# Substitutions in a minibinder against a DUF2786 protein

The site on this DUF2786 domain-containing protein from Burkholderiaceae mixes hydrophobic side chains with charged and polar ones, spread over helices and loops. A binder has to cover the greasy surface without burying charges that have no partner.

Target sequence: MTTPAERTKAVIETRRFLQMLASDDSLTDPSKIREAAMRLLRHYPLDVDLAVSAAAFPNVWLSPEASQPRSAVGVDRKTRHRF

Starting binder, 94 residues: SRKALAEFLLNTALGFALAGLVDEETIEFFGLVAAKELGGDPKKYIEAFKNSEEFLKKLEELKKNIGDAEAVDRASKEFIEAAEKIFDEVEKSS

Backbone model:
């Protein structure tokens, strides 16, 4: 069974892939895929939408902040890895 | 691989199910990606997805069940199976 963390990660990675398709100018043809990805991205969920869904359905979704603890790392972590 | 492609389509659909609507733009995207990955005419893939009552039913069940983890898992597996049937149908008719 897919966990909330796995499901949220899959949607985030899919959004990133759509962003790559929408910005990829290495395609040899004028790509209907690039244009389709641009159109889909207008409505595809952002991190805030995933966070709202995780609050409503925590057994299905995990908040993106919880799945990316780097932004929530405490003082005991090595600060050289912070941006 | 065909299963990895179907999983990509599923994850795209899950995002739009959360946002409230999968529409014709999403179906067109499915057909374009399927043709790019599997070969063939994107129009045939788009028409096959649009006209498959089974696929559209599984897509709708995904949307209905977006708040129930076990139901989403079942709908997800059935979505993948329905998508793979579409791939088979188009490849056979190509």
């Amino acid at each position: 069974m897919t966990t909330p963390a796995e499901r949220t990660k899959a949607v985030i990675e899919t959004r990133r892939f759509l962003q790559m398709l929408a910005s990829d100018d290495s395609l040899t043809d004028p790509s209907k895929i690039r244009e389709a990805a641009m159109r889909l991205l207008r409505h595809y969920p952002l991190d805030v939408d995933l966070a709202v869904s995780a609050a409503a359905f925590p057994n299905v979704w995990l908040s993106p902040e919880a799945s990316q603890p780097r932004s929530a790392v405490g003082v005991d972590r090595k600060t050289r890895h912070r941006f | 691989s065909r299963k990895a492609l179907a999983e990509f389509l599923l994850n795209t659909a899950l995002g739009f199910a959360l946002a409230g609507l999968v529409d014709e733009e999403t179906i067109e995207f499915f057909g374009l990606v399927a043709a790019k990955e599997l070969g063939g005419d994107p129009k045939k893939y788009i028409e096959a997805f649009k006209n498959s009552e089974e696929f559209l039913k599984k897509l709708e069940e995904l949307k209905k069940n977006i708040g129930d983890a076990e139901a989403v898992d079942r709908a997800s597996k059935e979505f993948i199976e329905a998508a793979e049937k579409i791939f088979d149908e188009v490849e056979k008719s190509s």

Every structure and effect described here is computed, and none is measured. Each design is built from, and compared with, the best so far, called the incumbent. Substitutions are always in the binder.

## 1. Lysine in place of Glu70

With lysine in place of Glu70, the predicted grip on the target is no tighter or looser than before. On helix 5, the glutamate only grazes the target's Met1, while the lysine rests against it. This extra contact with the chain end seems worth little, and Glu70 stays.

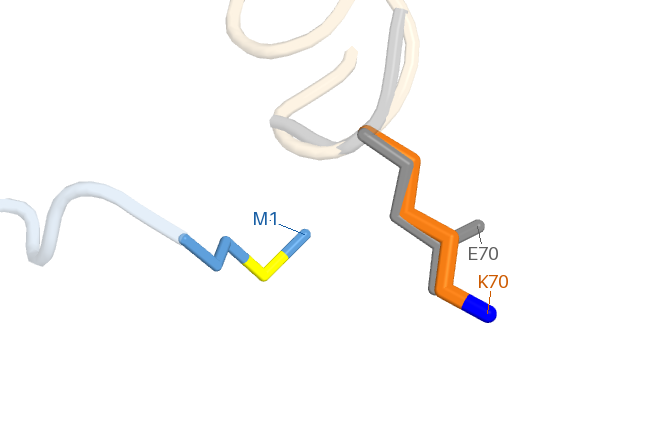
Lysine in place of Glu70 near Met1, with the old side chain gray, the new one orange and target residues blue. In every panel, a dashed line is a polar contact in that particular model; some don't hold up in repeat predictions, and the text doesn't count them.

## 2. Lysine in place of Gly15

The binder takes lysine in place of Gly15, and its predicted affinity falls steeply. The helix 1 glycine lies close to the target's Val11, Tyr44 and Pro45, and the variant has no reliable modelled pose. A long, charged side chain probably cannot fit there. Gly15 is kept.

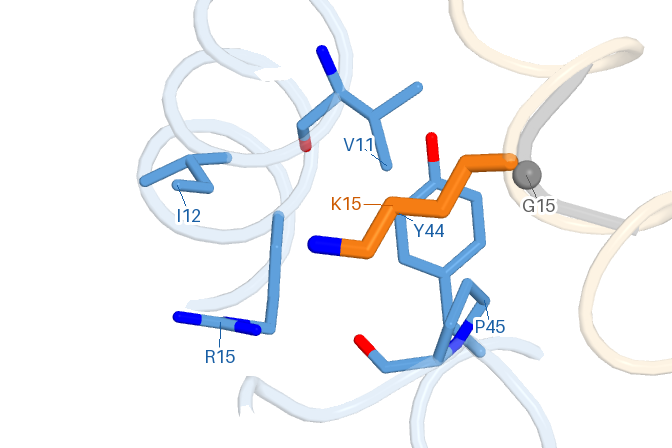
Lysine in place of Gly15, laid onto the earlier pose, near target Val11, Tyr44 and Pro45.

## 3. Lysine in place of Ala19

Once lysine stands in place of Ala19, the binder is expected to grip more tightly than the incumbent. The helix 1 alanine hardly reaches the target's His43 and Pro45. Lysine lies along Pro45, hydrogen-bonds to the His43 backbone and forms a salt bridge with Asp49. The gain likely comes from using both its hydrocarbon stem and its charged tip. This design becomes the incumbent.

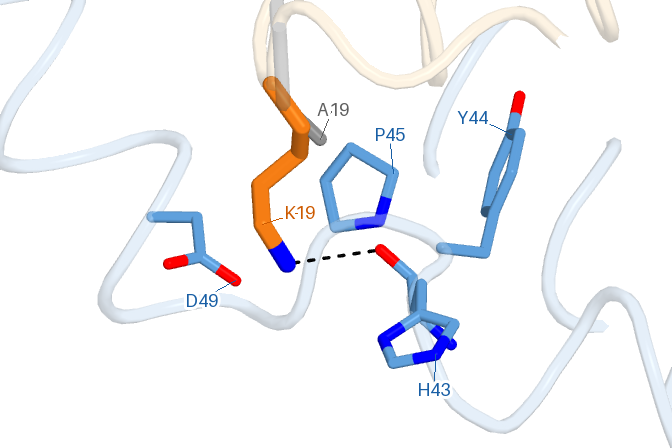
Lysine in place of Ala19, with target His43, Tyr44, Pro45 and Asp49.

## 4. Tryptophan in place of Ala69

The variant with tryptophan in place of Ala69 is predicted to lose affinity. The helix 5 alanine sits against the target's Asn59, and tryptophan adds contact with Met1. More contact is no help here, perhaps because the large ring crowds the neighbouring loops. Ala69 stays.

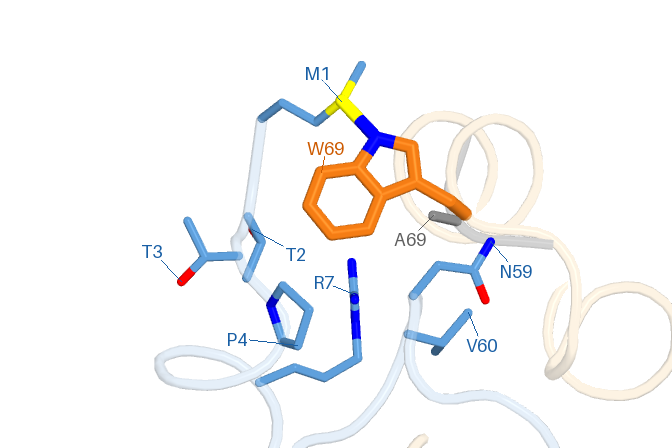
Tryptophan in place of Ala69, with target residues including Met1, Arg7 and Asn59.

## 5. Glutamate in place of Gly15, serine in place of Asp73

With glutamate in place of Gly15 and serine in place of Asp73, the modelled complex weakens greatly. No dependable pose emerges. In the incumbent, Asp73 on helix 5 touches the target's Met1, hydrogen-bonds to the Thr2 backbone and forms a salt bridge with Arg7. Serine lacks the charge for that bridge, and glutamate may crowd position 15 as lysine seems to. Either could be responsible, and both are dropped.

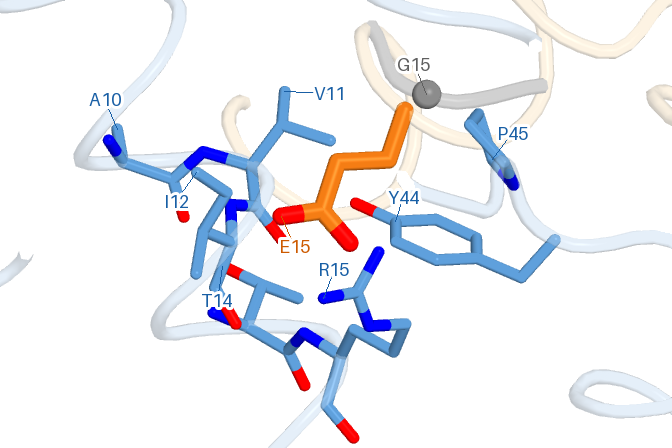
Glutamate in place of Gly15, laid onto the earlier pose, near target Val11, Tyr44 and Pro45.

## 6. Proline in place of Leu32

Proline in place of Leu32 is predicted to reduce affinity sharply. The leucine leans on the target's Lys32, whereas the variant cannot be placed with confidence. Proline has no backbone amide hydrogen and may disrupt helix 2, so the cost could extend beyond one contact. Leu32 remains.

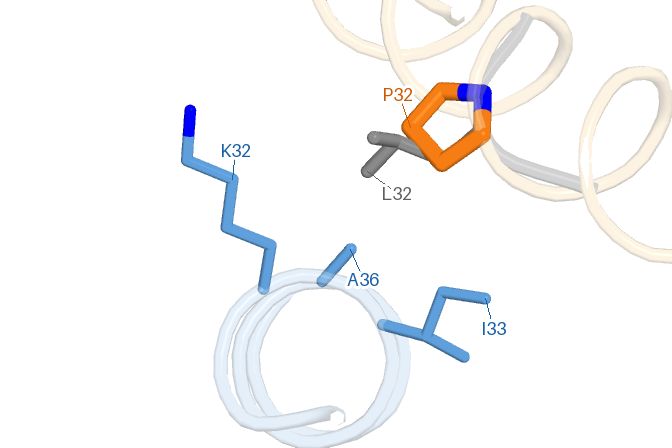
Proline in place of Leu32, laid onto the earlier pose, with target Lys32, Ile33 and Ala36.

## 7. Lysine in place of Phe8

With lysine in place of Phe8, the computed grip is far looser than before. The helix 1 ring nestles against the target's Thr14, Phe17 and Phe83, and the lysine variant finds no convincing pose. A flexible, charged chain is presumably a poor match for this largely nonpolar patch. Phe8 is retained.

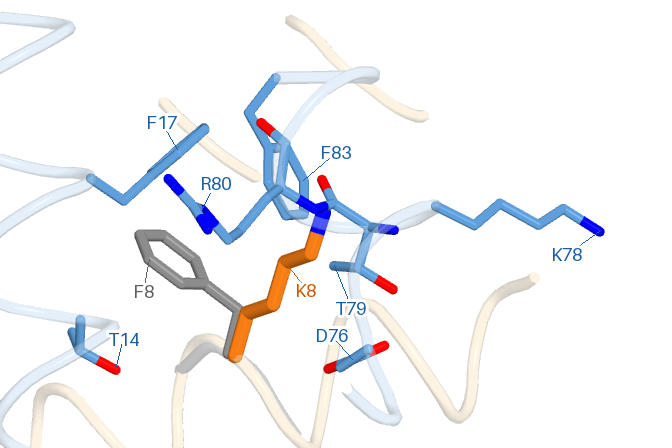
Lysine in place of Phe8, laid onto the earlier pose, near target Thr14, Phe17 and Phe83.

## 8. Valine in place of Thr26, phenylalanine in place of Glu37

The binder takes valine in place of Thr26 and phenylalanine in place of Glu37, and its predicted affinity rises. Both lie on helix 2. Valine brushes the target's Leu40, as threonine does. Glu37 contacts the target's terminal Phe83, but Phe37 has no lasting partner, and the binder's Leu5, Phe8 and Val33 also lose Phe83. The contacts do not explain the gain, and neither substitution can be credited alone. Both enter the incumbent.

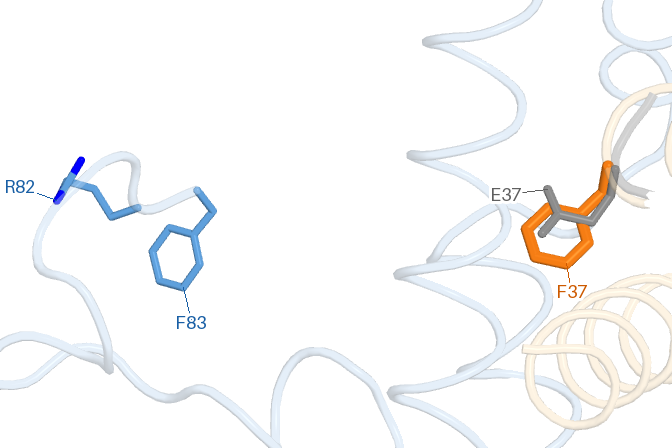
Phenylalanine in place of Glu37, with target Arg82 and Phe83.

## 9. Asparagine in place of Leu18

Once asparagine stands in place of the binder's Leu18, the grip is expected to be looser than the incumbent's. This helix 1 leucine sits against the target's Pro45, Ser53 and Trp61. Asparagine still meets Pro45 and Trp61 and hydrogen-bonds to Ser53, but elsewhere Asp73 loses its salt bridge with the target's Arg7. The new bond apparently does not repay that loss and the reduced hydrophobic surface. Leucine stays.

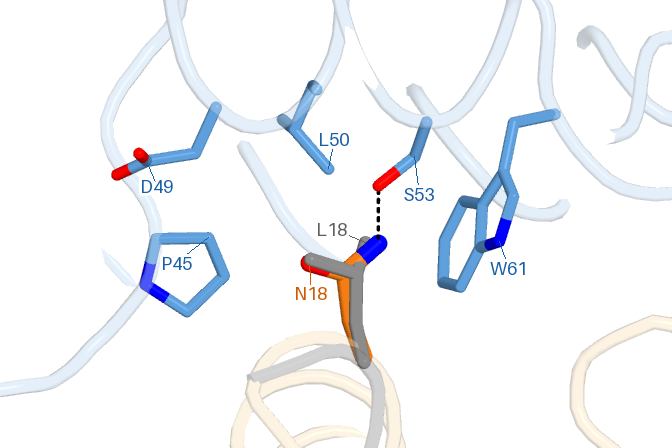
Asparagine in place of binder Leu18, with target Pro45, Asp49, Ser53 and Trp61.

## 10. Asparagine in place of Phe16, leucine in place of Val26

The variant with asparagine in place of Phe16 and leucine in place of Val26 is predicted to lose much affinity. Phe16 on helix 1 covers the target's Leu40, His43 and Tyr44, while asparagine only skims Leu40 and Tyr44. Leu26 meets Leu40 more fully than valine does, and the binder's Lys19 gains packing against His43. Losing the ring is the likelier cause, though the substitutions are not separated. Neither is kept.

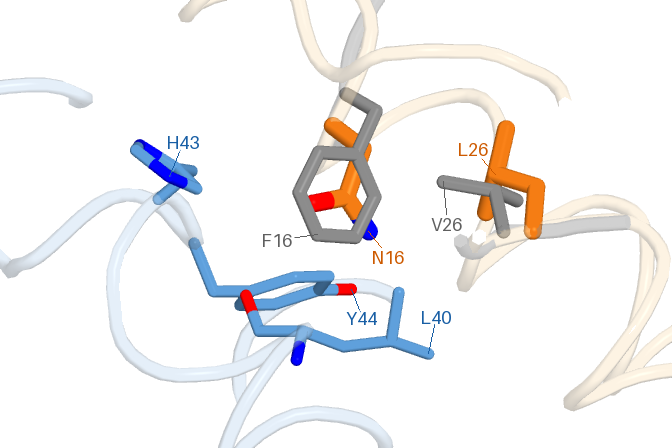
Asparagine in place of Phe16 and leucine in place of Val26, with target Leu40, His43 and Tyr44.

## 11. Phenylalanine in place of Leu9

With phenylalanine in place of Leu9, the modelled complex holds about as well as before. Neither side chain at this helix 1 position makes consistent contact with the target, which may explain the tolerance. Asp73 loses a hydrogen bond to the target's Thr2 without evident cost. The incumbent stands.

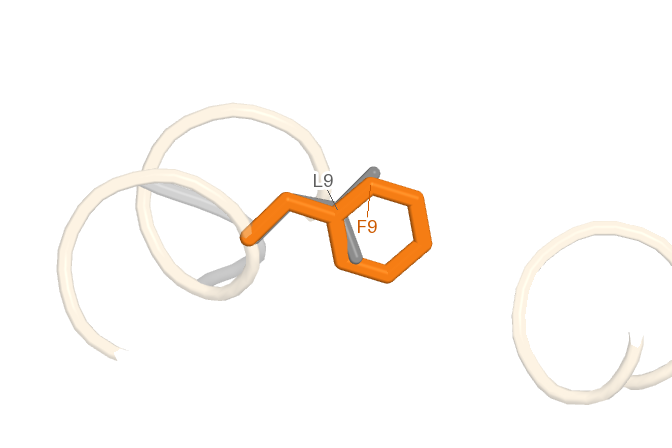
Phenylalanine in place of Leu9, with no target residue near enough to draw.

## 12. Isoleucine in place of Thr12

Isoleucine in place of Thr12 is predicted to enhance affinity. The helix 1 threonine makes only glancing contact with the target's Thr14, Leu40 and Tyr44. Isoleucine settles against the target's Thr14 and Leu18, plausibly filling a nonpolar space better while removing a hydroxyl from it. Asp73 loses a hydrogen bond to the target's Thr2, though it still bonds to that residue's backbone. This design becomes the incumbent.

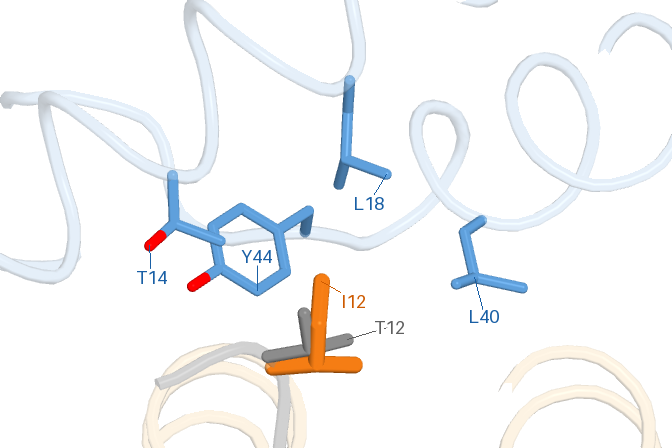
Isoleucine in place of Thr12, with target Thr14, Leu18, Leu40 and Tyr44.

## 13. Methionine in place of Lys36

With methionine in place of Lys36, the predicted grip is looser than before. The helix 2 lysine lies against the target's Ile33, which methionine scarcely reaches. The binder's Phe29 gains contact with Ile33, and Glu70 with Met1, apparently without compensating. Lysine may work better by offering its stem while its tip stays in water. It is retained.

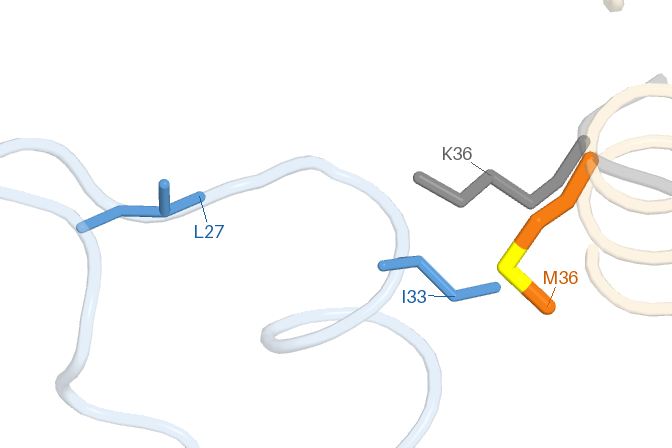
Methionine in place of Lys36, with target Leu27 and Ile33.

## 14. Arginine in place of Leu18

The binder takes arginine in place of Leu18, and its computed affinity drops sharply. Leucine fits among the target's Pro45, Asp49, Ser53 and Trp61, while the arginine variant has no trustworthy pose, despite the nearby acid. Together with the asparagine result, this suggests a pocket that prefers a moderately sized hydrophobic group. Leucine stays.

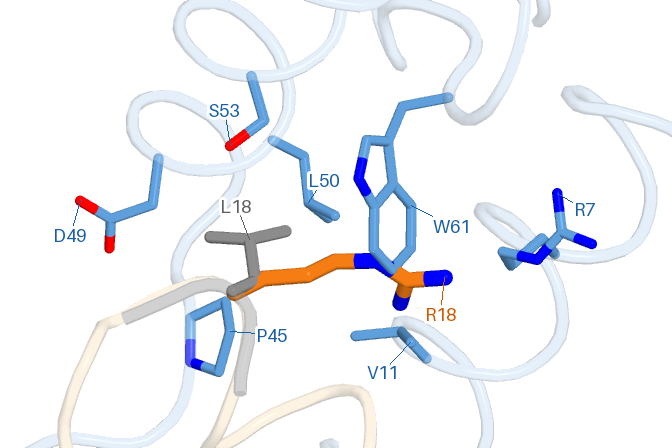
Arginine in place of binder Leu18, laid onto the earlier pose, near target Pro45, Asp49, Ser53 and Trp61.

## 15. Isoleucine in place of Val72

Once isoleucine stands in place of Val72, the binder is expected to grip about as tightly as the incumbent. Both side chains reach from helix 5 to the target's Arg7, and the extra carbon finds no new partner. Val72 is kept.

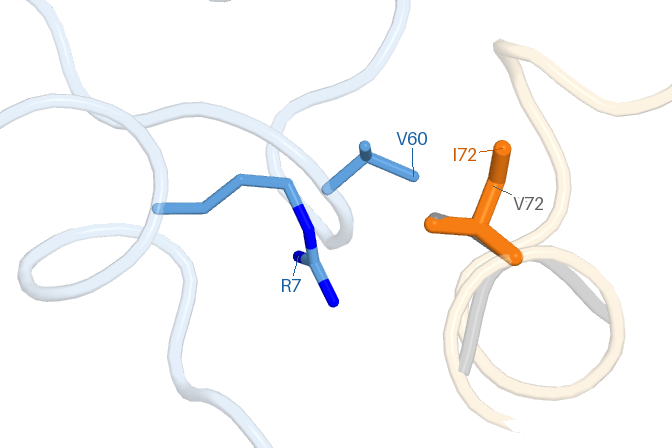
Isoleucine in place of Val72, with target Arg7 and Val60.

## 16. Alanine in place of Gly15, lysine in place of Leu21

The variant with alanine in place of Gly15 and lysine in place of the binder's Leu21 is predicted to keep the incumbent's affinity. Alanine presses on the target's Tyr44 and Pro45, which glycine only grazes. In the adjoining loop, lysine contacts the target's His43 as leucine does. The binder's Asn11 and Leu14 gain contact with target Ala10 and Arg7, respectively, but Asn11 loses its backbone hydrogen bond with Tyr44, and binder Leu18 leaves Asp49. These shifts may cancel. Neither substitution is carried forward.

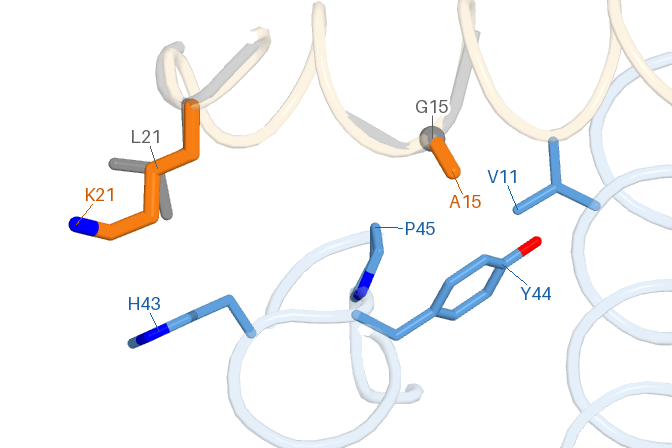
Alanine in place of Gly15 and lysine in place of Leu21, with target Val11, His43, Tyr44 and Pro45.

## What the target favors

The best overall is design 12, which carries Ile12, Lys19, Val26 and Phe37. It has a confidently modelled interface and is predicted to bind far better than the starting binder.

Final sequence: SRKALAEFLLNIALGFALKGLVDEEVIEFFGLVAAKFLGGDPKKYIEAFKNSEEFLKKLEELKKNIGDAEAVDRASKEFIEAAEKIFDEVEKSS

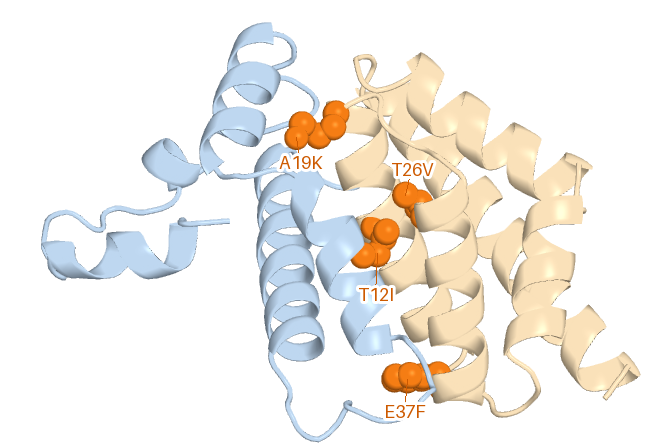
The final complex, with the target pale blue, the binder pale orange and the substituted side chains as orange spheres.

The predictions favor a hydrophobic face on binder helix 1: Phe8 against target Thr14 and Phe17, Ile12 against Thr14 and Leu18, Phe16 over Leu40, His43 and Tyr44, and the binder's Leu18 beside Pro45 and Trp61. On helix 2, Phe29, Leu32 and the stem of Lys36 extend the packing. Charges appear useful where they meet a partner, as binder Lys19 does with Asp49 and binder Asp73 with Arg7.

The models also favor a small residue at binder position 15, glycine or possibly alanine. They argue against polar or charged replacements at 8, 18 and probably 16, proline at 32, methionine at 36 and a bulky ring at 69.